The target was an integron cassette protein from bacteria.

Target sequence: MKSKKNGKNTLKVEVQNISRHGFWLFVKDKEYFLTFKQFPWFKEAKVSEIQNVQLNHEHHINWPSLDIDLELEALEKPEKYPMFYK

Starting nanobody, numbered sequentially along the chain: QVQLVESGGGLVQAGGSLRLSCTASGYSFEKLPMAWYRQAPGKERELVAAIDPDGGTNYADSVKGRFTISRDNTKNTVSLQMDSLKPEDTAVYYCNALLRDFEKKMLRVFWGQGTQVTVSS

All structures and binding outcomes described here were computational predictions, not measurements.

The first mutant combined A50V in CDR2 with L107K in CDR3. Ala50 had rested against the target's Met83, while Leu107 had contacted Leu70, Ala74 and Phe84 and formed backbone hydrogen bonds with Asp69 and Glu71. Scoring the pair suggested far poorer binding than the starting design, which remained the reference. No reliable pose emerged. A charge among nonpolar side chains was a plausible cause, although the two edits were not separated.

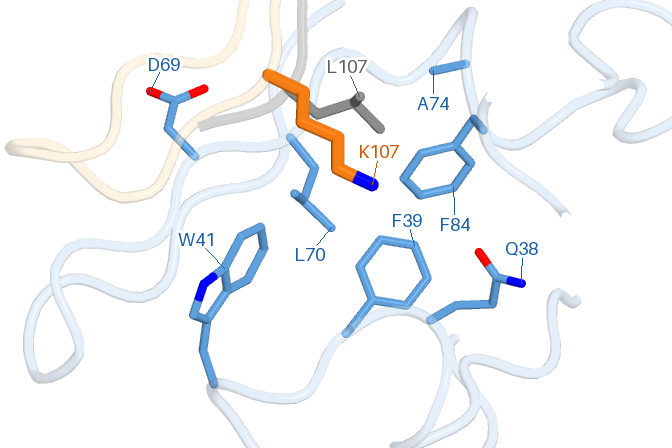
L107K laid onto the reference pose near target Phe39, Leu70, Ala74 and Phe84, with the old side chain gray, the new one orange and target residues blue. The close-ups each come from a single predicted structure, whose polar contacts are dashed; a bond that most other predictions lack is treated as absent in the text.

Next came G56I and R100L. Gly56, in CDR2, had only grazed the target's Met83, and Arg100, in CDR3, had lain against Phe84 and hydrogen-bonded to its backbone. With these edits, the predicted hold on the target tightened, and the mutant became the reference. Ile56 still only grazed Met83, but Leu100 contacted both Trp41 and Phe84, and the binder's Leu98 reached the target's Tyr81. Leucine probably suited these aromatic surroundings, though neither edit was tested alone.

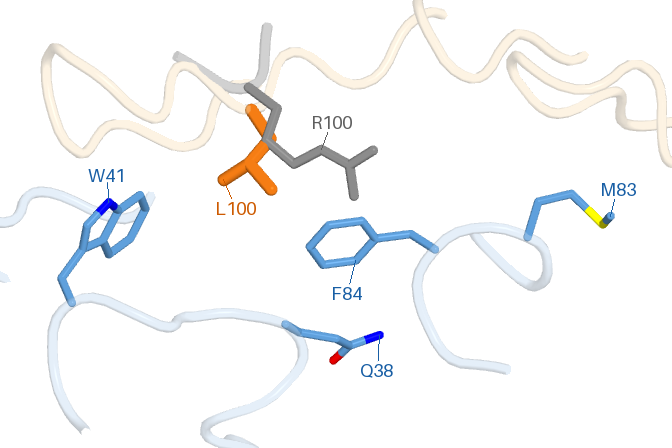
R100L beside target Trp41, Met83 and Phe84.

V109Y enlarged a CDR3 residue that had touched the target's Glu73, Ala74 and Tyr81 and made a backbone hydrogen bond to Glu71. Per the model, binding moved downward, so valine stayed. Tyr109 kept these contacts except the one with Tyr81. Elsewhere the binder's Pro33 gained Phe84, but its Tyr37, Leu47 and Asp52 lost interactions with Lys80, Pro82 and Met83, respectively. The bulky ring may have displaced the target's C-terminal loop.

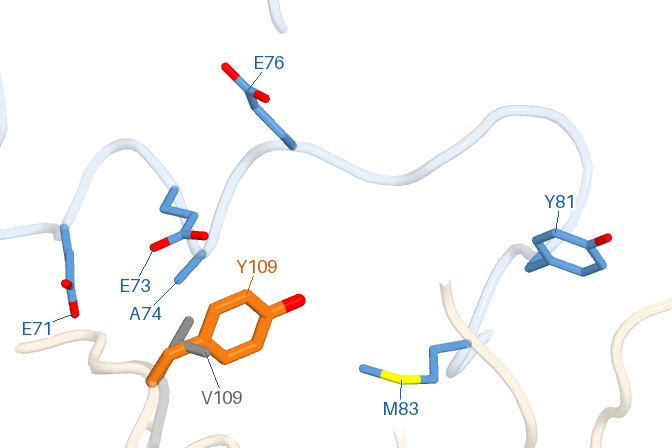
V109Y among target Glu71, Glu73, Ala74 and Tyr81.

I51A and L107Q were introduced together. Ile51, in CDR2, had brushed the target's Met83, and the Leu107 side chain had sat among Phe39, Leu70, Ala74 and Phe84. The binder bearing both was predicted to engage the target less tightly than the reference and was set aside. Ala51 made no stable contact, Gln107 kept the backbone bonds but lost Phe84, and the binder's Asp52 lost a salt bridge to Lys86. A polar amide probably fitted the hydrophobic pocket poorly, though I51A may have contributed.

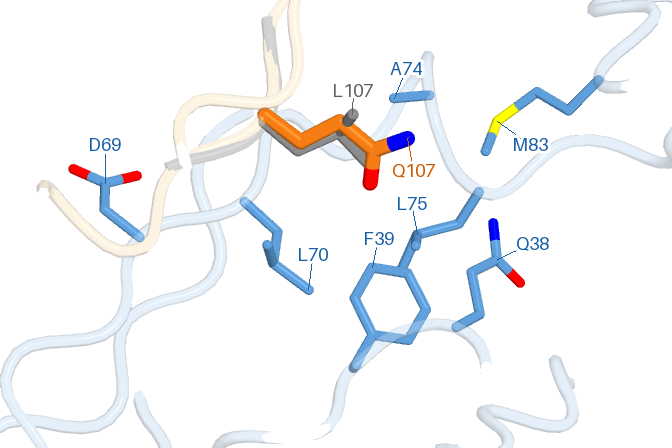
L107Q near target Phe39, Leu70, Ala74 and Leu75.

L107F alone placed an aromatic ring in the same pocket, where leucine had met the target's Phe39, Leu70, Ala74 and Phe84. Scoring it suggested far poorer binding, and leucine was retained. The complex could not be modelled with confidence. Since phenylalanine is also nonpolar, the pocket appeared to select for size and shape as well as hydrophobicity.

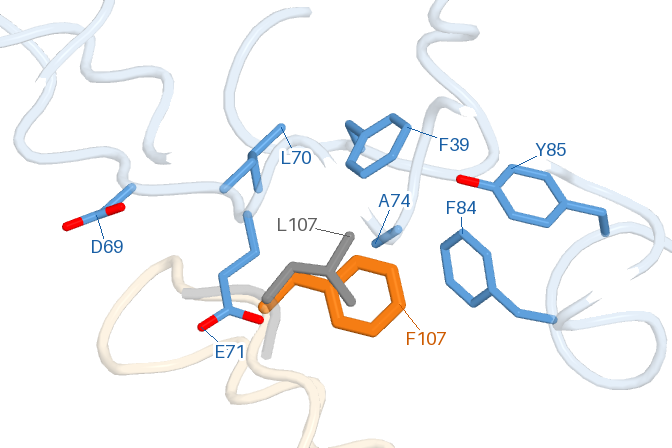
L107F among target Phe39, Leu70, Ala74 and Phe84.

I56A trimmed the CDR2 side chain that skimmed the target's Met83. With this edit, the computed hold was essentially unchanged, and Ile56 was kept. Alanine made the same marginal contact. The isoleucine side chain thus seemed dispensable, which pointed to R100L as the likelier source of the earlier gain.

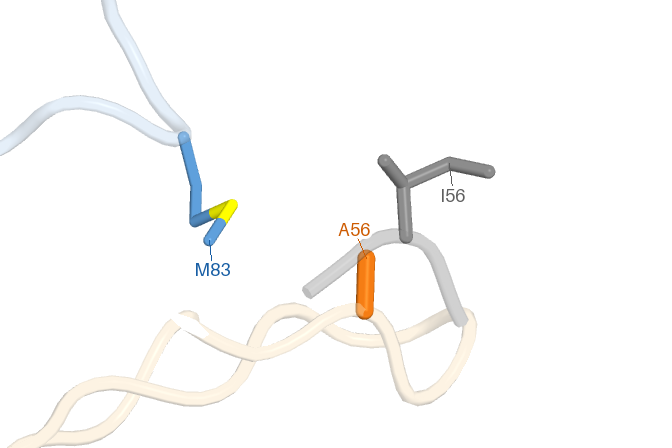
I56A beside target Met83.

K105V altered a CDR3 residue that had lain along the target's Trp41, Asp67 and Ile68, hydrogen-bonded to the Leu66 backbone and paired its own backbone with Asp69. Per the model, binding moved sharply downward, and the edit was dropped. No dependable pose was found. Short, branched valine presumably could neither span this surface nor replace lysine's hydrogen-bonding tip.

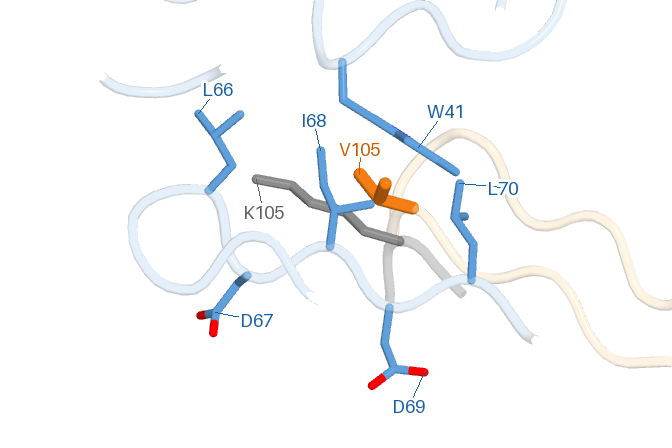
K105V laid onto the reference pose near target Trp41, Leu66, Asp67, Ile68 and Asp69.

The following mutant carried N58R in CDR2 and M106V in CDR3. Asn58 had lightly touched the target's Pro82 and Met83, and Met106 had done the same at Trp41 and Asp69. This binder was expected to engage the target about as tightly as the reference, and neither edit was kept. Arg58 settled against Pro82, while Val106 remained peripheral, suggesting that both positions had some latitude.

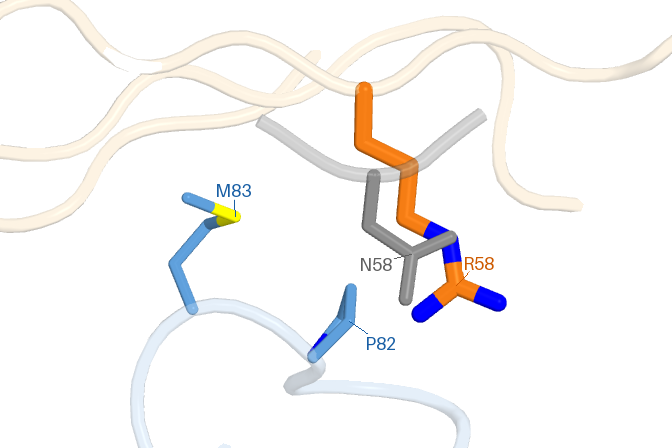
N58R beside target Pro82 and Met83.

F102Y added a hydroxyl to a CDR3 ring that had rested on the target's helical Pro40 and Trp41, with a backbone hydrogen bond to the latter. Scoring it suggested better binding, and this mutant became the reference. Tyr102 made the same contacts as phenylalanine, so they did not explain the gain.

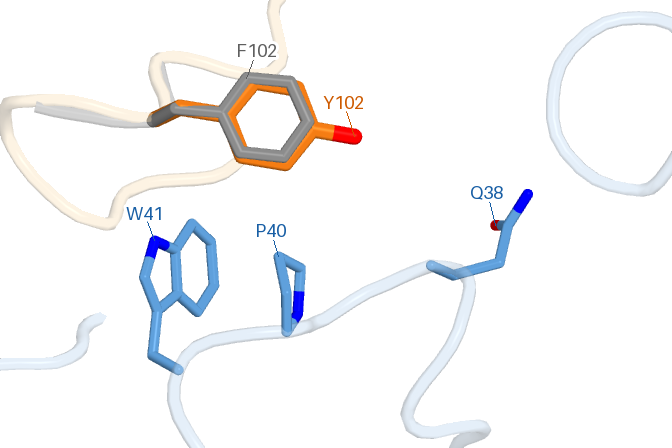
F102Y beside target Gln38, Pro40 and Trp41.

Y102W then enlarged the ring that covered the target's Pro40 and Trp41. With it, the modelled hold loosened, and tyrosine stayed. Trp102 preserved the local contacts, though the binder's distant Asn58 lost touch with Met83. The indole may have been too large to sit well here, but the contacts offered no clear cause.

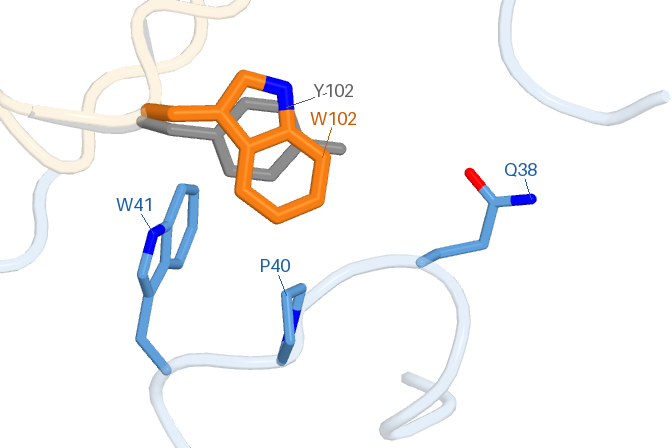
Y102W beside target Gln38, Pro40 and Trp41.

L107R replaced the leucine enclosed by the target's Phe39, Leu70, Ala74 and Phe84. Per the model, binding fell steeply, leaving the reference unchanged. The mutant yielded no trustworthy pose. As with the earlier lysine, a long, charged side chain was probably incompatible with this compact nonpolar pocket.

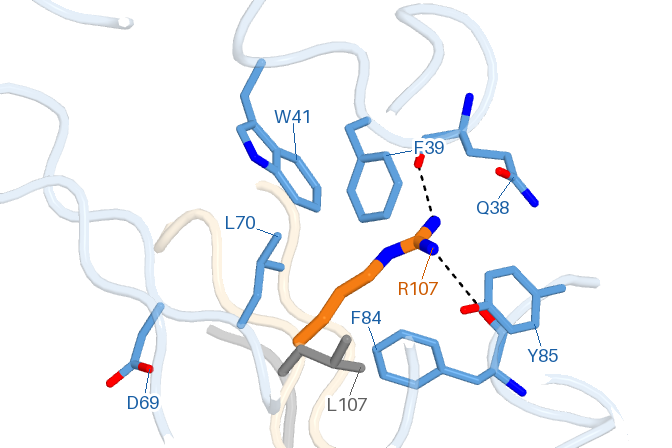
L107R near target Phe39, Trp41, Leu70 and Phe84.

Y102D exchanged the ring on the target's Pro40 and Trp41 for a short carboxylate. The binder bearing it was predicted to engage the target less tightly and was not pursued. Asp102 hydrogen-bonded to Trp41 but no longer packed against either residue, and the binder's Asn58 again lost Met83. A polar bond apparently could not compensate for the missing nonpolar cover.

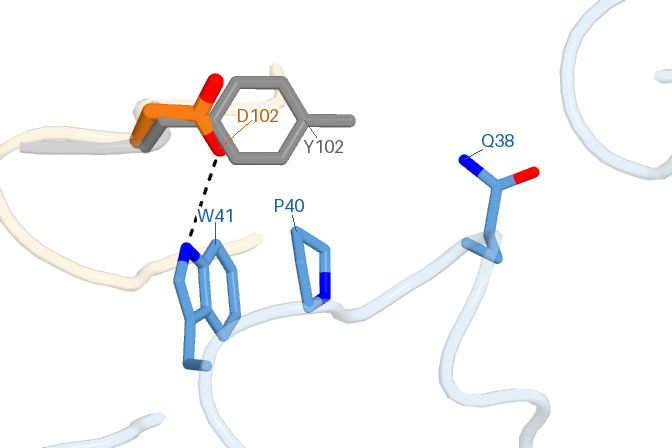
Y102D beside target Gln38, Pro40 and Trp41.

D52H changed a CDR2 residue that had contacted the target's Met83 and formed a salt bridge with Lys86. Scoring it suggested roughly unchanged binding, so aspartate remained. His52 lay against Pro82 and Lys86 instead, while the binder's Tyr37, Asn58 and Val109 lost packing with Lys80, Met83 and Tyr81, respectively. The salt bridge therefore seemed replaceable, perhaps because the target's loop could adjust.

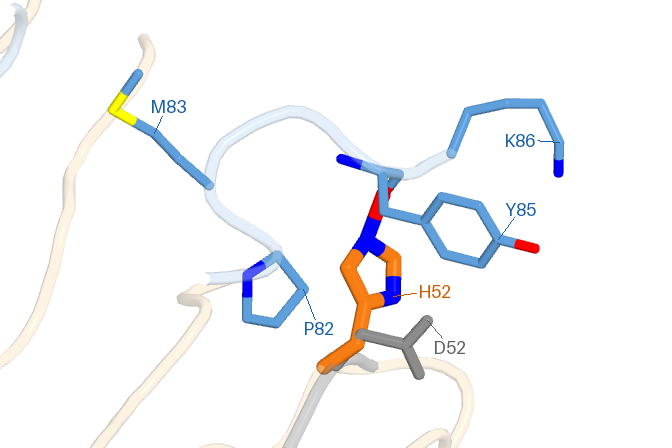
D52H near target Pro82, Met83 and Lys86.

Y102L put an aliphatic side chain where tyrosine had covered the target's Pro40 and Trp41. With this edit, the predicted hold stayed about the same, and tyrosine was kept. Leu102 reproduced the packing and backbone bond. Elsewhere, the binder's Glu44 gained a salt bridge to Lys77 and its Trp111 lost packing with Glu73. Neither ring nor hydroxyl seemed essential, provided a moderately sized side chain supplied nonpolar surface.

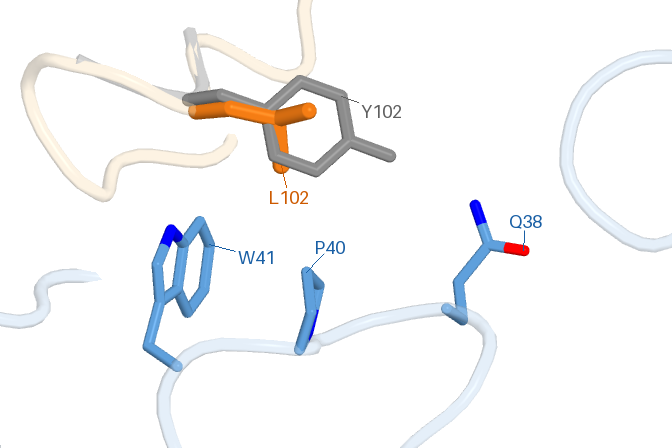
Y102L beside target Gln38, Pro40 and Trp41.

I51V was paired with R108P. Ile51 had scarcely reached the target's Met83, whereas Arg108, in CDR3, had lain against His60 and Glu71 and engaged Asp69 through a salt bridge and a hydrogen bond to its backbone. Per the model, binding moved far downward, and both edits were discarded. No convincing pose was obtained. Proline was the likelier cause, since it removed the charge and could distort the segment paired with the target's strand, but it was not tested separately.

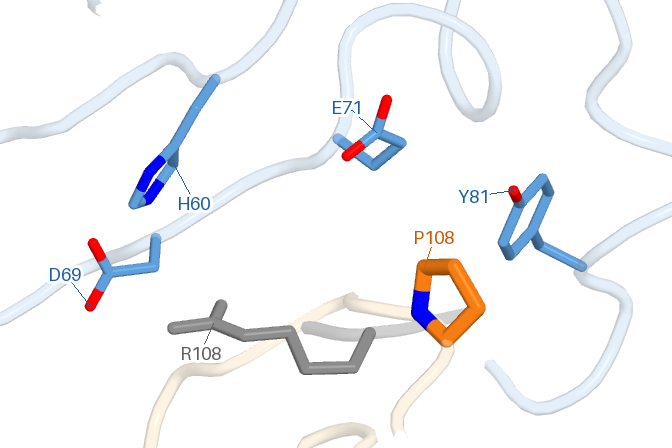
R108P near target His60, Asp69 and Glu71.

L98I and K105L both lay in CDR3. Leu98 had contacted the target's Ala74 and Phe84, and Lys105 had stretched across Trp41, Asp67 and Ile68 to bond with the Leu66 backbone. The binder bearing them was expected to engage the target far less tightly, so the reference stood. Its placement on the target was uncertain. The result echoed K105V and suggested a need for lysine's reach and amino group, although altered branching at position 98 could also have mattered.

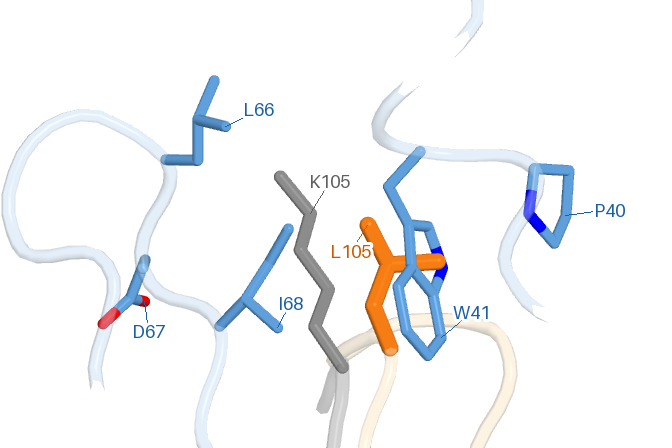
K105L laid onto the reference pose near target Trp41, Leu66, Asp67 and Ile68.

S28P changed a CDR1 residue that had no persistent contact with the target. Scoring it suggested essentially unchanged binding, and serine was retained. Pro28 also stayed clear of the interface, which probably explained the tolerance, although the binder's Asn58 and Trp111 lost packing with Pro82 and Glu73, respectively.

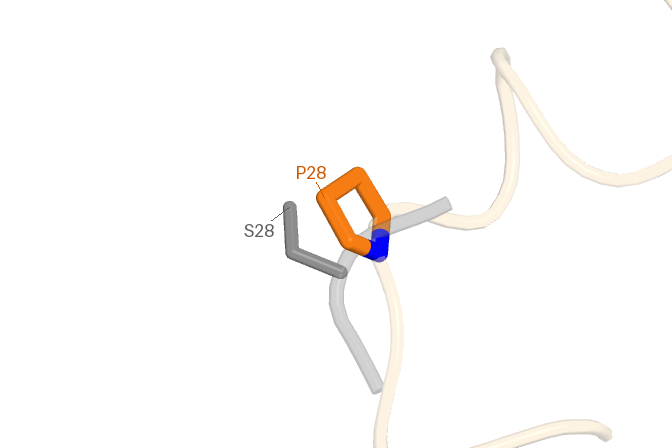
S28P, with no target residue close enough to be drawn.

D101S removed a charge from a CDR3 residue that had only brushed the target's Trp41. With it, the computed hold loosened, and aspartate stayed. Ser101 was equally peripheral, and the binder's Val109 lost contact with Tyr81. The direct contacts did not explain the decline, though aspartate may have helped to shape CDR3.

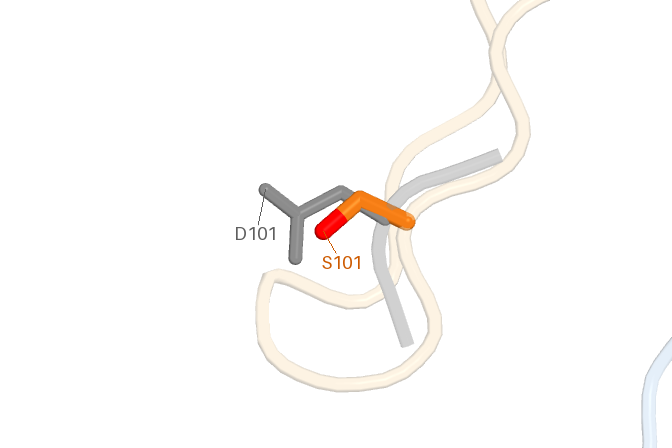
D101S, with no target residue close enough to be drawn.

V109T replaced a methyl with a hydroxyl where valine had touched the target's Glu73, Ala74 and Tyr81 and bonded through its backbone to Glu71. Per the model, binding moved upward, and the mutant became the reference. Thr109 kept Glu71, Glu73 and Ala74, and exchanged Tyr81 for packing and a hydrogen bond with Lys77. Tyr81 now met the binder's Pro33, Ala35 and Ala50, while the binder's Tyr37 lost Lys80 and its Leu47 lost Pro82. Unlike tyrosine, threonine offered a hydroxyl without added bulk, which may have favored this rearrangement of the target's loop.

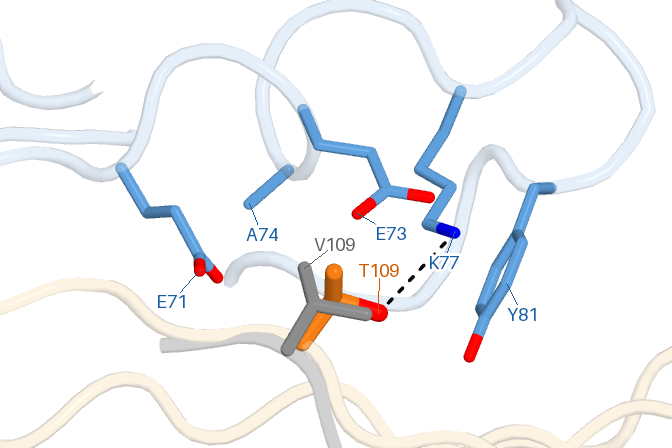
V109T among target Glu71, Glu73, Ala74, Lys77 and Tyr81.

The best design overall carried G56I, R100L, F102Y and V109T. It had a confidently modelled interface and was predicted to bind far better than the starting nanobody.

Final sequence: QVQLVESGGGLVQAGGSLRLSCTASGYSFEKLPMAWYRQAPGKERELVAAIDPDGITNYADSVKGRFTISRDNTKNTVSLQMDSLKPEDTAVYYCNALLLDYEKKMLRTFWGQGTQVTVSS

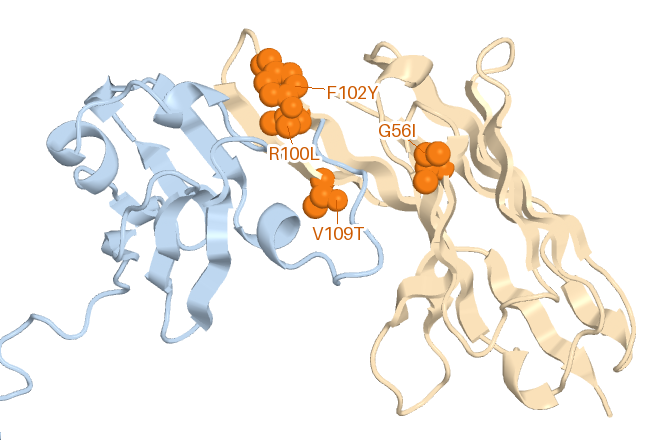
The final complex, with the target pale blue, the binder pale orange and the side chains differing from the start shown as orange spheres.

Taken together, the predictions favored a CDR3 whose backbone paired with the target's strand at Asp69 and Glu71. Along this segment they favored Lys105 reaching to the target's Leu66 backbone, Leu107 filling the pocket around Phe39, Leu70 and Ala74, and Arg108 pairing with Asp69. Position 109 did best with a small threonine that could bond to the target's Lys77. The aromatic patch around the target's Trp41 appeared to suit leucine at binder position 100 and tyrosine or leucine at 102. CDR1, CDR2 and the framework cradled the target's C-terminal loop, especially Tyr81, where contacts shifted readily and binder positions 52, 56 and 58 tolerated the edits made to them singly or, for 58, alongside M106V.

The predictions argued against charged, polar or aromatic replacements for the binder's Leu107, aliphatic replacements for Lys105, a bulky ring at 109, tryptophan or aspartate at 102 and, probably, proline at 108. They also favored keeping the binder's Asp101, even though it hardly met the target.